The target is a Spo0E family aspartic acid phosphatase from Eubacteriales: MNNLDEKYRELKKLELSIEEIRNKLHHMLMNSIDPLDDDVLALSKTLDKMISRYTTLKMELKDH

The starting binder is an antibody Fv: VH: EVQLVQSGAEVKKPGSSVKVSCKASGGTFNIPATSWVRQAPGQGLEWMGAIIDILDTANYAQKFQGRVTITADESTSTAYMELSSLRSEDTAVYYCARGDGLKPSLDYWGQGTLVTVSS VL: NFMLTQPHSVSESPGKTVTISCTRSSGSIGRYSIQWYQQRPGSAPTTVIYENNKRPSGVPDRFSGSIDSSSNSASLTISGLKTEDEADYYCQSGGLGFTLYVFGGGTKLTVL

Predicted starting complex, target first:
């Protein structure tokens, strides 16, 4: 198993996770959940970490 | 069907460390996050921390900060919890647990690992 | 940091209704969603309520959850009590984002 195959699999998992979290946040806010709610903030912080990891990994694959 | 299988019971002396494993099988996980929860005999549930495998990021309950290390090996679908400087009050059943997707609940639990700390 | 306080024990007769409370010590109960777990002796917990009032598949509709902001508490209500409902019940706050989980002290339900 080569390193590029593992990175592509990781990238796909991150992409799906990011989309799922974005959808969850959207539904929470559409249901009048306060945007400063602790649940919203916690999920937003996890989303930020996933986006950061995604961007880093995508840049690594682009340099090849 | 998701299953979590933990390593076997351990007897430890005060001052030592224990490392419990939790192997996941069956089903697929979009967000593989594993929590560790302990329960002392006759007592309630106590969350120790969690790890999100793909981020290699662990979060710990303040009570355990500095004594607990939670890690994951994505290639083997296994999470680990290591608790150091053991005391008799650390005698407990240690559970690994996972949610179902983004749910805030812990929906899949391992069978539990009894750790006994005695001299 | 905050604590969740539950009564140590509650009891009620078969066919009746019981409510188990879960009170948050500081900050609003509504800042995190509330989950409820059932634990029978010798077994791992199982989820009976998530996100305040939702039931997982297979959990009967006689289990319900609610939030009361005026008392700063969550409640698990079990109607039509059956002897099989005898167990320990835990509330849990947080869990979304996987960064913090807070458990209540647990309530022993006896069905007499």
């Amino acid at each position: 198993m080569n390193n590029l195959d593992e990175k592509y699999r990781e990238l796909k998992k991150l992409e799906l996770s990011i989309e799922e979290i974005r959808n969850k946040l959207h539904h929470m806010l559409m249901n009048s959940i306060d945007p400063l709610d602790d649940d919203v903030l916690a999920l937003s912080k996890t989303l930020d970490k996933m986006i950061s990891r995604y961007t880093t990994l995508k840049m690594e694959l682009k340099d090849h | 069907e998701v299953q979590l299988v933990q390593s076997g019971a351990e007897v430890k002396k005060p001052g030592s460390s224990v490392k419990v494993s939790c192997k996941a099988s069956g089903g697929t996980f979009n967000i593989p996050a594993t929590s560790w929860v302990r329960q002392a005999p006759g007592q309630g549930l106590e969350w120790m921390g969690a790890i999100i495998d793909i981020l290699d990021t662990a979060n710990y309950a303040q009570k355990f900060q500095g004594r607990v290390t939670i890690t994951a090996d994505e290639s083997t679908s296994t999470a680990y919890m290591e608790l150091s400087s053991l005391r008799s009050e650390d005698t407990a059943v240690y559970y690994c647990a996972r949610g179902d997707g983004l749910k805030p609940s812990l929906d899949y639990w391992g069978q539990g690992t009894l750790v006994t700390v005695s001299s | 940091n905050f604590m969740l306080t539950q009564p140590h024990s509650v009891s009620e007769s078969p066919g009746k209704t019981v409510t188990i409370s879960c009170t948050r010590s500081s900050g609003s109960i509504g800042r995190y969603s509330i989950q409820w777990y059932q634990q029978r002796p010798g077994s791992a917990p199982t989820t009976v309520i998530y996100e305040n009032n939702k039931r997982p598949s297979g959990v009967p509709d006689r289990f319900s959850g609610s939030i009361d902001s005026s008392s700063n508490s969550a409640s698990l209500t079990i109607s039509g009590l059956k002897t099989e409902d005898e167990a320990d019940y835990y509330c849990q706050s947080g869990g979304l984002g996987f960064t913090l989980y807070v458990f209540g002290g647990g309530t022993k339900l006896t069905v007499l």

The site is mostly helical, with nonpolar L14, I21, L43 and M50 among charged residues such as E20, D38, D39 and K49. Target residues carry no prefix, while H: and L: mark the binder's heavy and light chains, each numbered sequentially. Nothing has been assayed: all structures and binding effects are predictions. The baseline is the best design so far.

Relative to the start, does the variant with H:L102→F and L:L96→P bind more tightly or more loosely? Far more loosely, the model predicts. H:L102 lies against E20, I21 and K24, and L:L96 against M28, D39 and L43. The variant has no reliable pose, so either the bulkier ring or proline's backbone constraint could be responsible.

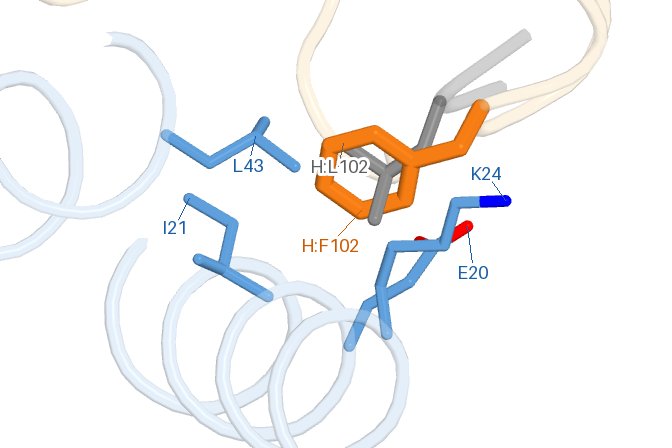
H:L102→F beside E20, I21, K24 and L43, with the old side chain gray, the new one orange and target residues blue. Only one of the repeated predictions is pictured each time, with dashes for its possible hydrogen bonds; the discussion ignores those that don't recur across predictions.

Can you tell whether H:L55→D, H:L102→Y and L:R31→Q make a weaker binder? Yes, a much weaker one is predicted, with no dependable placement. Glutamine cannot keep arginine's salt bridge to D38, and aspartate may poorly replace leucine's packing against K49, M50 and R53, despite the positive charges there.

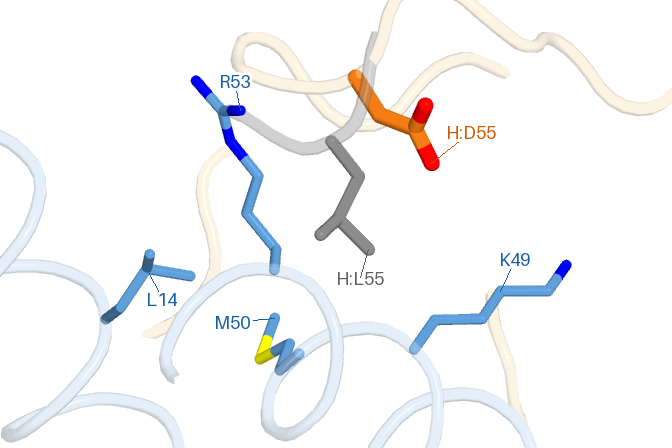
H:L55→D, overlaid on the baseline pose near K49, M50 and R53.

Would you expect H:I31→V, L:G94→K and L:L96→M to loosen the binder's hold? Yes, the computed hold loosens greatly, and the pose becomes uncertain. Valine shortens a side chain touching S17 and I21, methionine reshapes the one against L43, and lysine adds bulk where glycine has no lasting contact. Any could contribute.

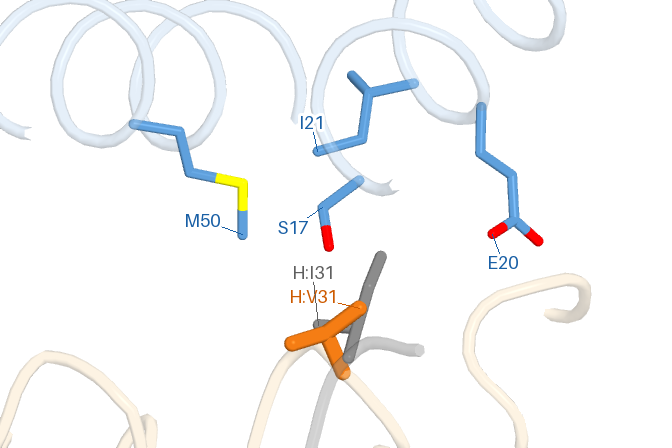
H:I31→V, overlaid on the baseline pose near S17 and I21.

Would H:I52→V with H:L102→D count as affinity maturation? No, predicted affinity erodes. H:I52 only grazes T46 and M50, so suspicion falls on the aspartate, which would sit beside nonpolar I21 and acidic E20. No trustworthy pose confirms this.

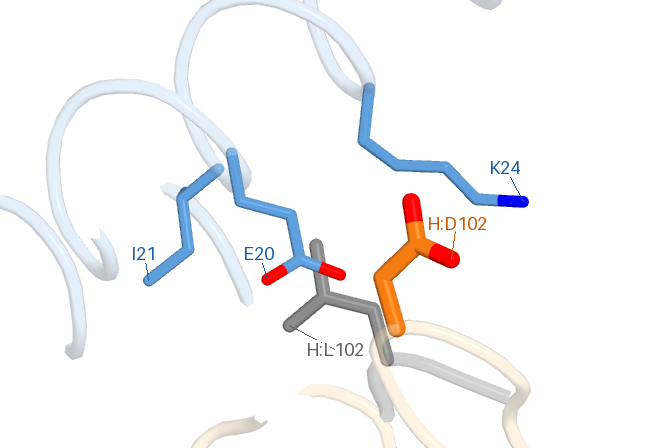
H:L102→D, overlaid on the baseline pose near E20, I21 and K24.

Hypothetically, would H:I54→L with H:K103→Y make binding worse or better? Better, by prediction, and this variant becomes the baseline. H:L54 leaves E10, keeps K13 and L14, and gains a backbone hydrogen bond to R53. Nearby, H:I52 settles against T46, although L:R31 loses its backbone bonds to D38 and D39. Neither residue at H:103 touches the target steadily, so any contribution there is presumably indirect.

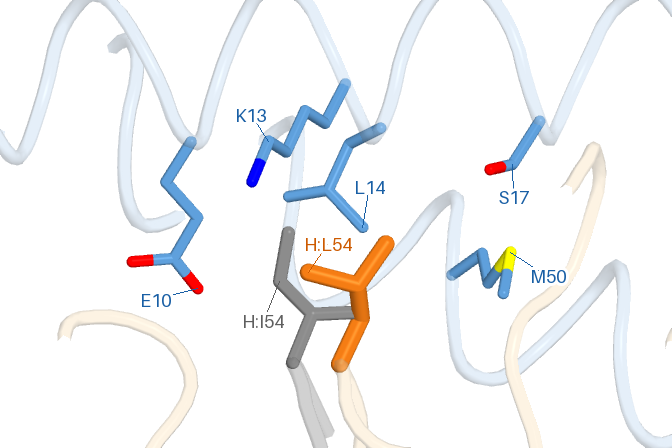
H:I54→L beside E10, K13 and L14.

Relative to this baseline, do H:I31→S and L:R31→Y give a tighter or a looser binder? A far looser one in the model, with no settled pose. Serine probably cannot fill isoleucine's place against S17, I21 and M50, and tyrosine lacks the charge that pairs with D38.

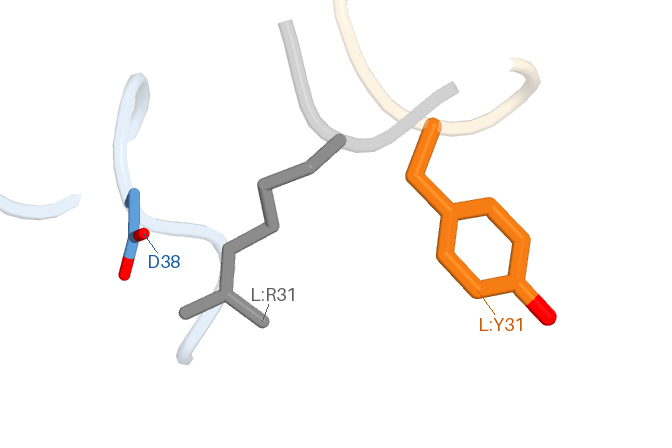
L:R31→Y, overlaid on the baseline pose near D38.

Can you tell whether H:L54→I, H:D100→T and L:I34→V weaken binding? Yes, predicted binding is weaker. H:I54 regains E10 but gives up K13 and the R53 bond, while H:I52 leaves T46. These losses may outweigh new salt bridges from L:R31 to D37 and D39. The other two positions make no steady contact but could affect loop shape.

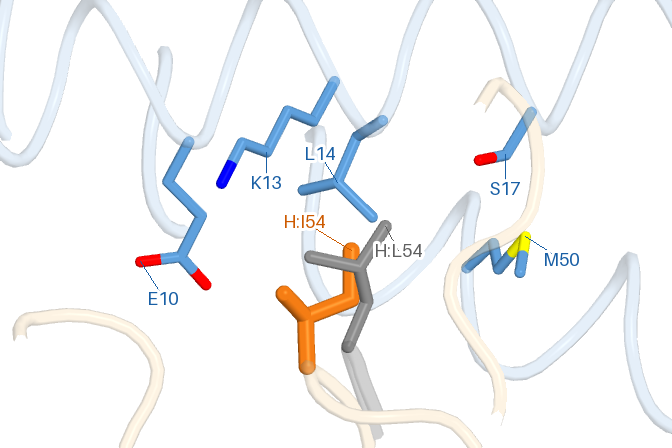
H:L54→I beside E10, K13 and L14.

Would you expect H:I52→L, H:L54→I and H:L106→I to loosen the hold? No, the computed hold is about the same, and the baseline stays. H:L52 still meets T46, H:I54 trades K13, L14 and R53 for M50, and H:106 remains out of steady contact. A new backbone hydrogen bond between H:L102 and K24 may help offset the losses.

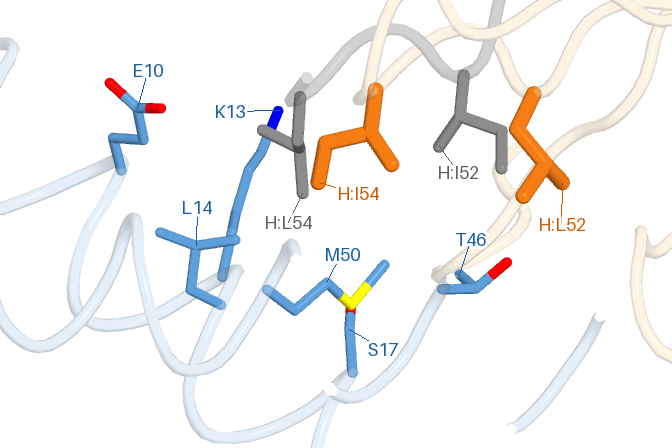
H:L54→I and H:I52→L near L14, T46 and M50.

Would H:N30→G, H:L55→T and H:L102→W mature affinity? No, predicted affinity stays roughly flat, so none is kept. Glycine gives up the S17 bond and E20 packing, while threonine retains K49 and M50. Tryptophan reaches T46 and M50 and forms backbone hydrogen bonds with E20 and K24. A large ring can thus fit here, with its gains perhaps cancelled elsewhere.

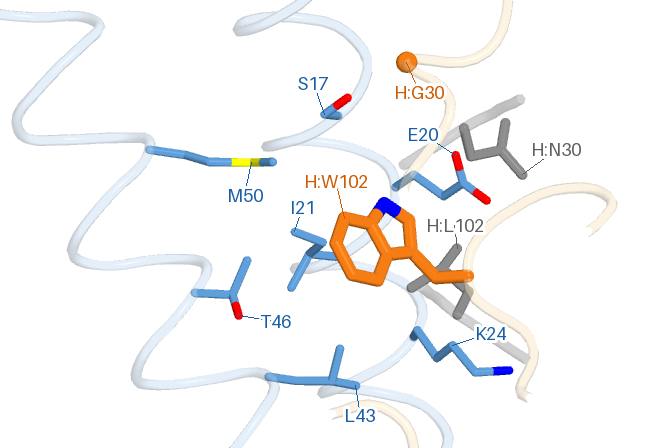
H:L102→W and H:N30→G near S17, E20, I21 and M50.

Hypothetically, would H:N30→S, H:I31→T and L:G97→A make binding worse or better? Far worse, as modelled. Serine hydrogen-bonds to S17 and E20, and alanine adds packing against A42 and L43. However, threonine loses I21 and merely brushes its other neighbors, and L:L96 loses its backbone bond to D39. Those losses plausibly dominate.

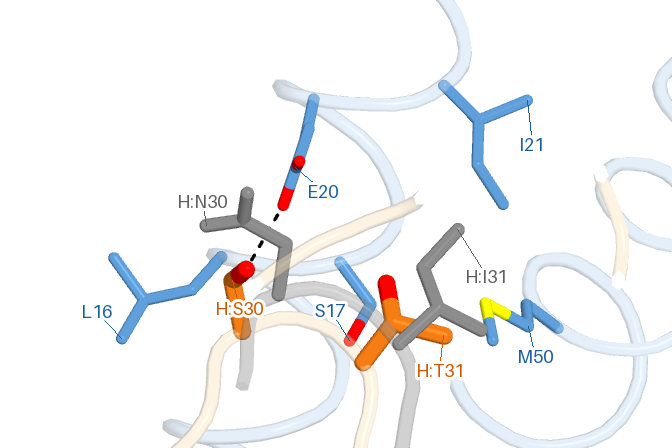
H:N30→S and H:I31→T near S17, E20 and I21.

Can you tell whether H:L54→S, H:T57→E and H:L102→E make a weaker binder? Yes, far weaker in the prediction, which cannot place it reliably. Glutamate at H:57 might suit nearby K49, but two packing leucines disappear, one against L14 and one against I21 and L43. An acid at H:102 may also repel E20.

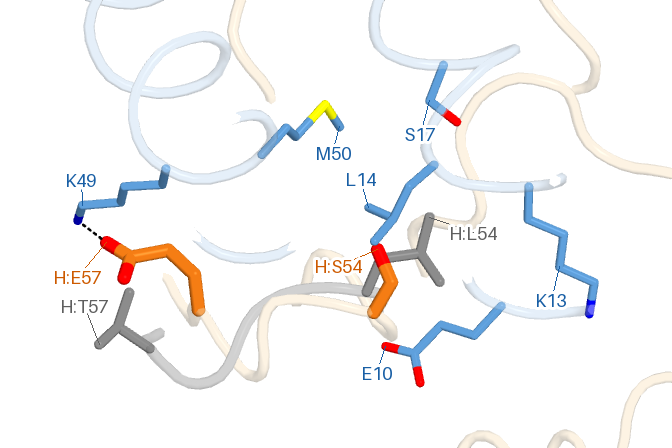
H:L54→S and H:T57→E near K13, L14 and K49.

Would you expect H:I31→S with H:T57→Y to loosen the hold? Yes, the predicted hold loosens sharply. Tyrosine rests against K49, but serine keeps none of isoleucine's contacts. The binder shifts and H:N30 loses S17 and E20, suggesting that H:31 helps anchor this loop.

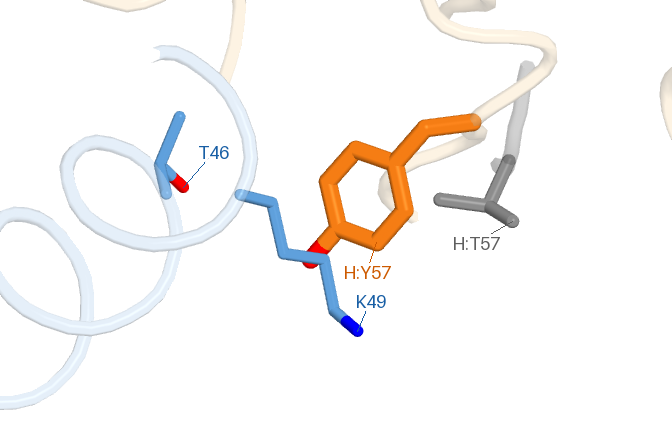
H:T57→Y beside T46 and K49.

Would H:T57→D, H:G101→A and L:G95→I count as affinity maturation? Yes, predicted affinity improves, and all three enter the baseline. Aspartate turns a glancing contact with K49 into a salt bridge, and isoleucine packs against D38 where glycine only skims D39. H:101 grazes L43 either way. The two new contacts are likely contributors, though neither is tested alone.

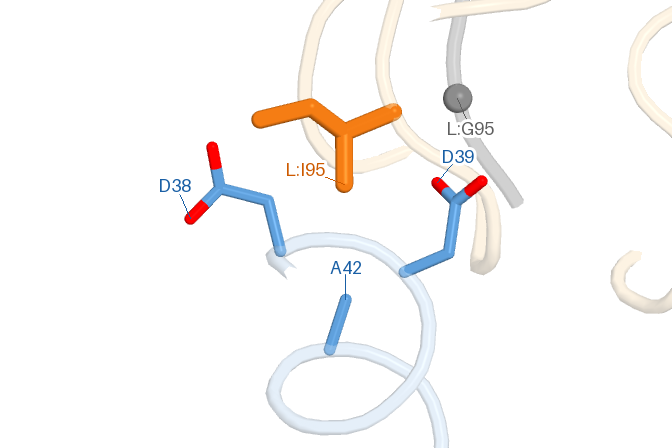
L:G95→I beside D38, D39 and A42.

Hypothetically, would H:I31→N, H:L54→I and L:Y32→N make binding worse or better? Better, the model predicts, making this the baseline. H:N31 exchanges packing against S17 and I21 for hydrogen bonds to S17 and E20, so its amide may supply an anchor that serine and threonine do not. H:I54 meets E10 and L14, this time keeping the R53 bond. L:N32 sheds tyrosine's packing but preserves the hydrogen bond to D38.

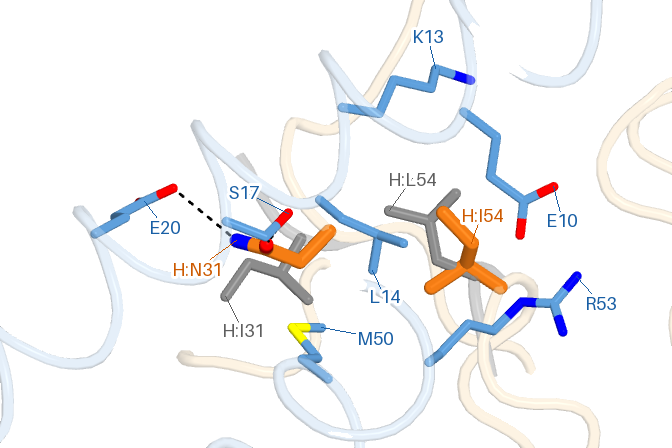
H:L54→I and H:I31→N near L14, S17, E20 and R53.

Relative to this baseline, do H:N30→L and L:L96→F give a tighter or a looser binder? A far looser one, by prediction. H:L30 replaces a hydrogen bond to E20 with packing against L16 and E20. Phenylalanine keeps D39 and L43 and adds K24 and M28, but L:N32 loses its bond to D38. Lost hydrogen bonds may matter, though the contacts do not fully explain so large a drop.

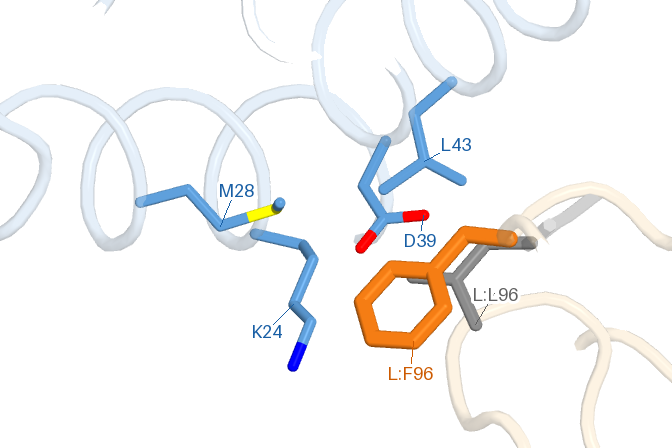
L:L96→F beside K24, M28, D39 and L43.

The best design carries H:I31→N, H:T57→D, H:G101→A, H:K103→Y, L:Y32→N and L:G95→I, with H:54 back at isoleucine. It is predicted to bind far better than the start, through a confidently modelled interface.

Its sequence is: VH: EVQLVQSGAEVKKPGSSVKVSCKASGGTFNNPATSWVRQAPGQGLEWMGAIIDILDDANYAQKFQGRVTITADESTSTAYMELSSLRSEDTAVYYCARGDALYPSLDYWGQGTLVTVSS VL: NFMLTQPHSVSESPGKTVTISCTRSSGSIGRNSIQWYQQRPGSAPTTVIYENNKRPSGVPDRFSGSIDSSSNSASLTISGLKTEDEADYYCQSGILGFTLYVFGGGTKLTVL

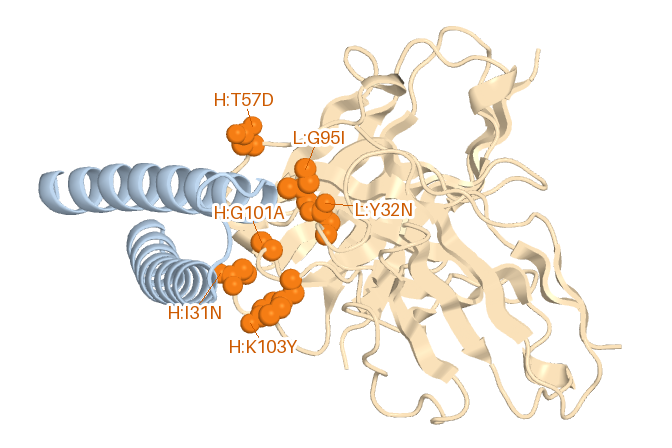
The final complex, with the target pale blue, the binder pale orange and side chains that differ from the start as orange spheres.

Against this target, the predictions favor medium-sized nonpolar side chains at the main packing positions: isoleucine or leucine at H:54 against L14, and leucine at H:55 against K49 and M50, at H:102 against I21, and at L:96 against L43. Isoleucine at L:95 adds packing against D38. Around these, they favor matched polar partners: asparagines at H:30 and H:31 for the S17 and E20 patch, acids at H:57 and H:74 for K49 and K13, and a hydrogen-bond donor at L:32 for D38.

They disfavor variants with an acid at H:102, with serine, threonine or valine at H:31, or with proline, methionine or phenylalanine at L:96. Because every substitution comes with others, these preferences remain inferences, and added contact alone does not ensure better predicted binding.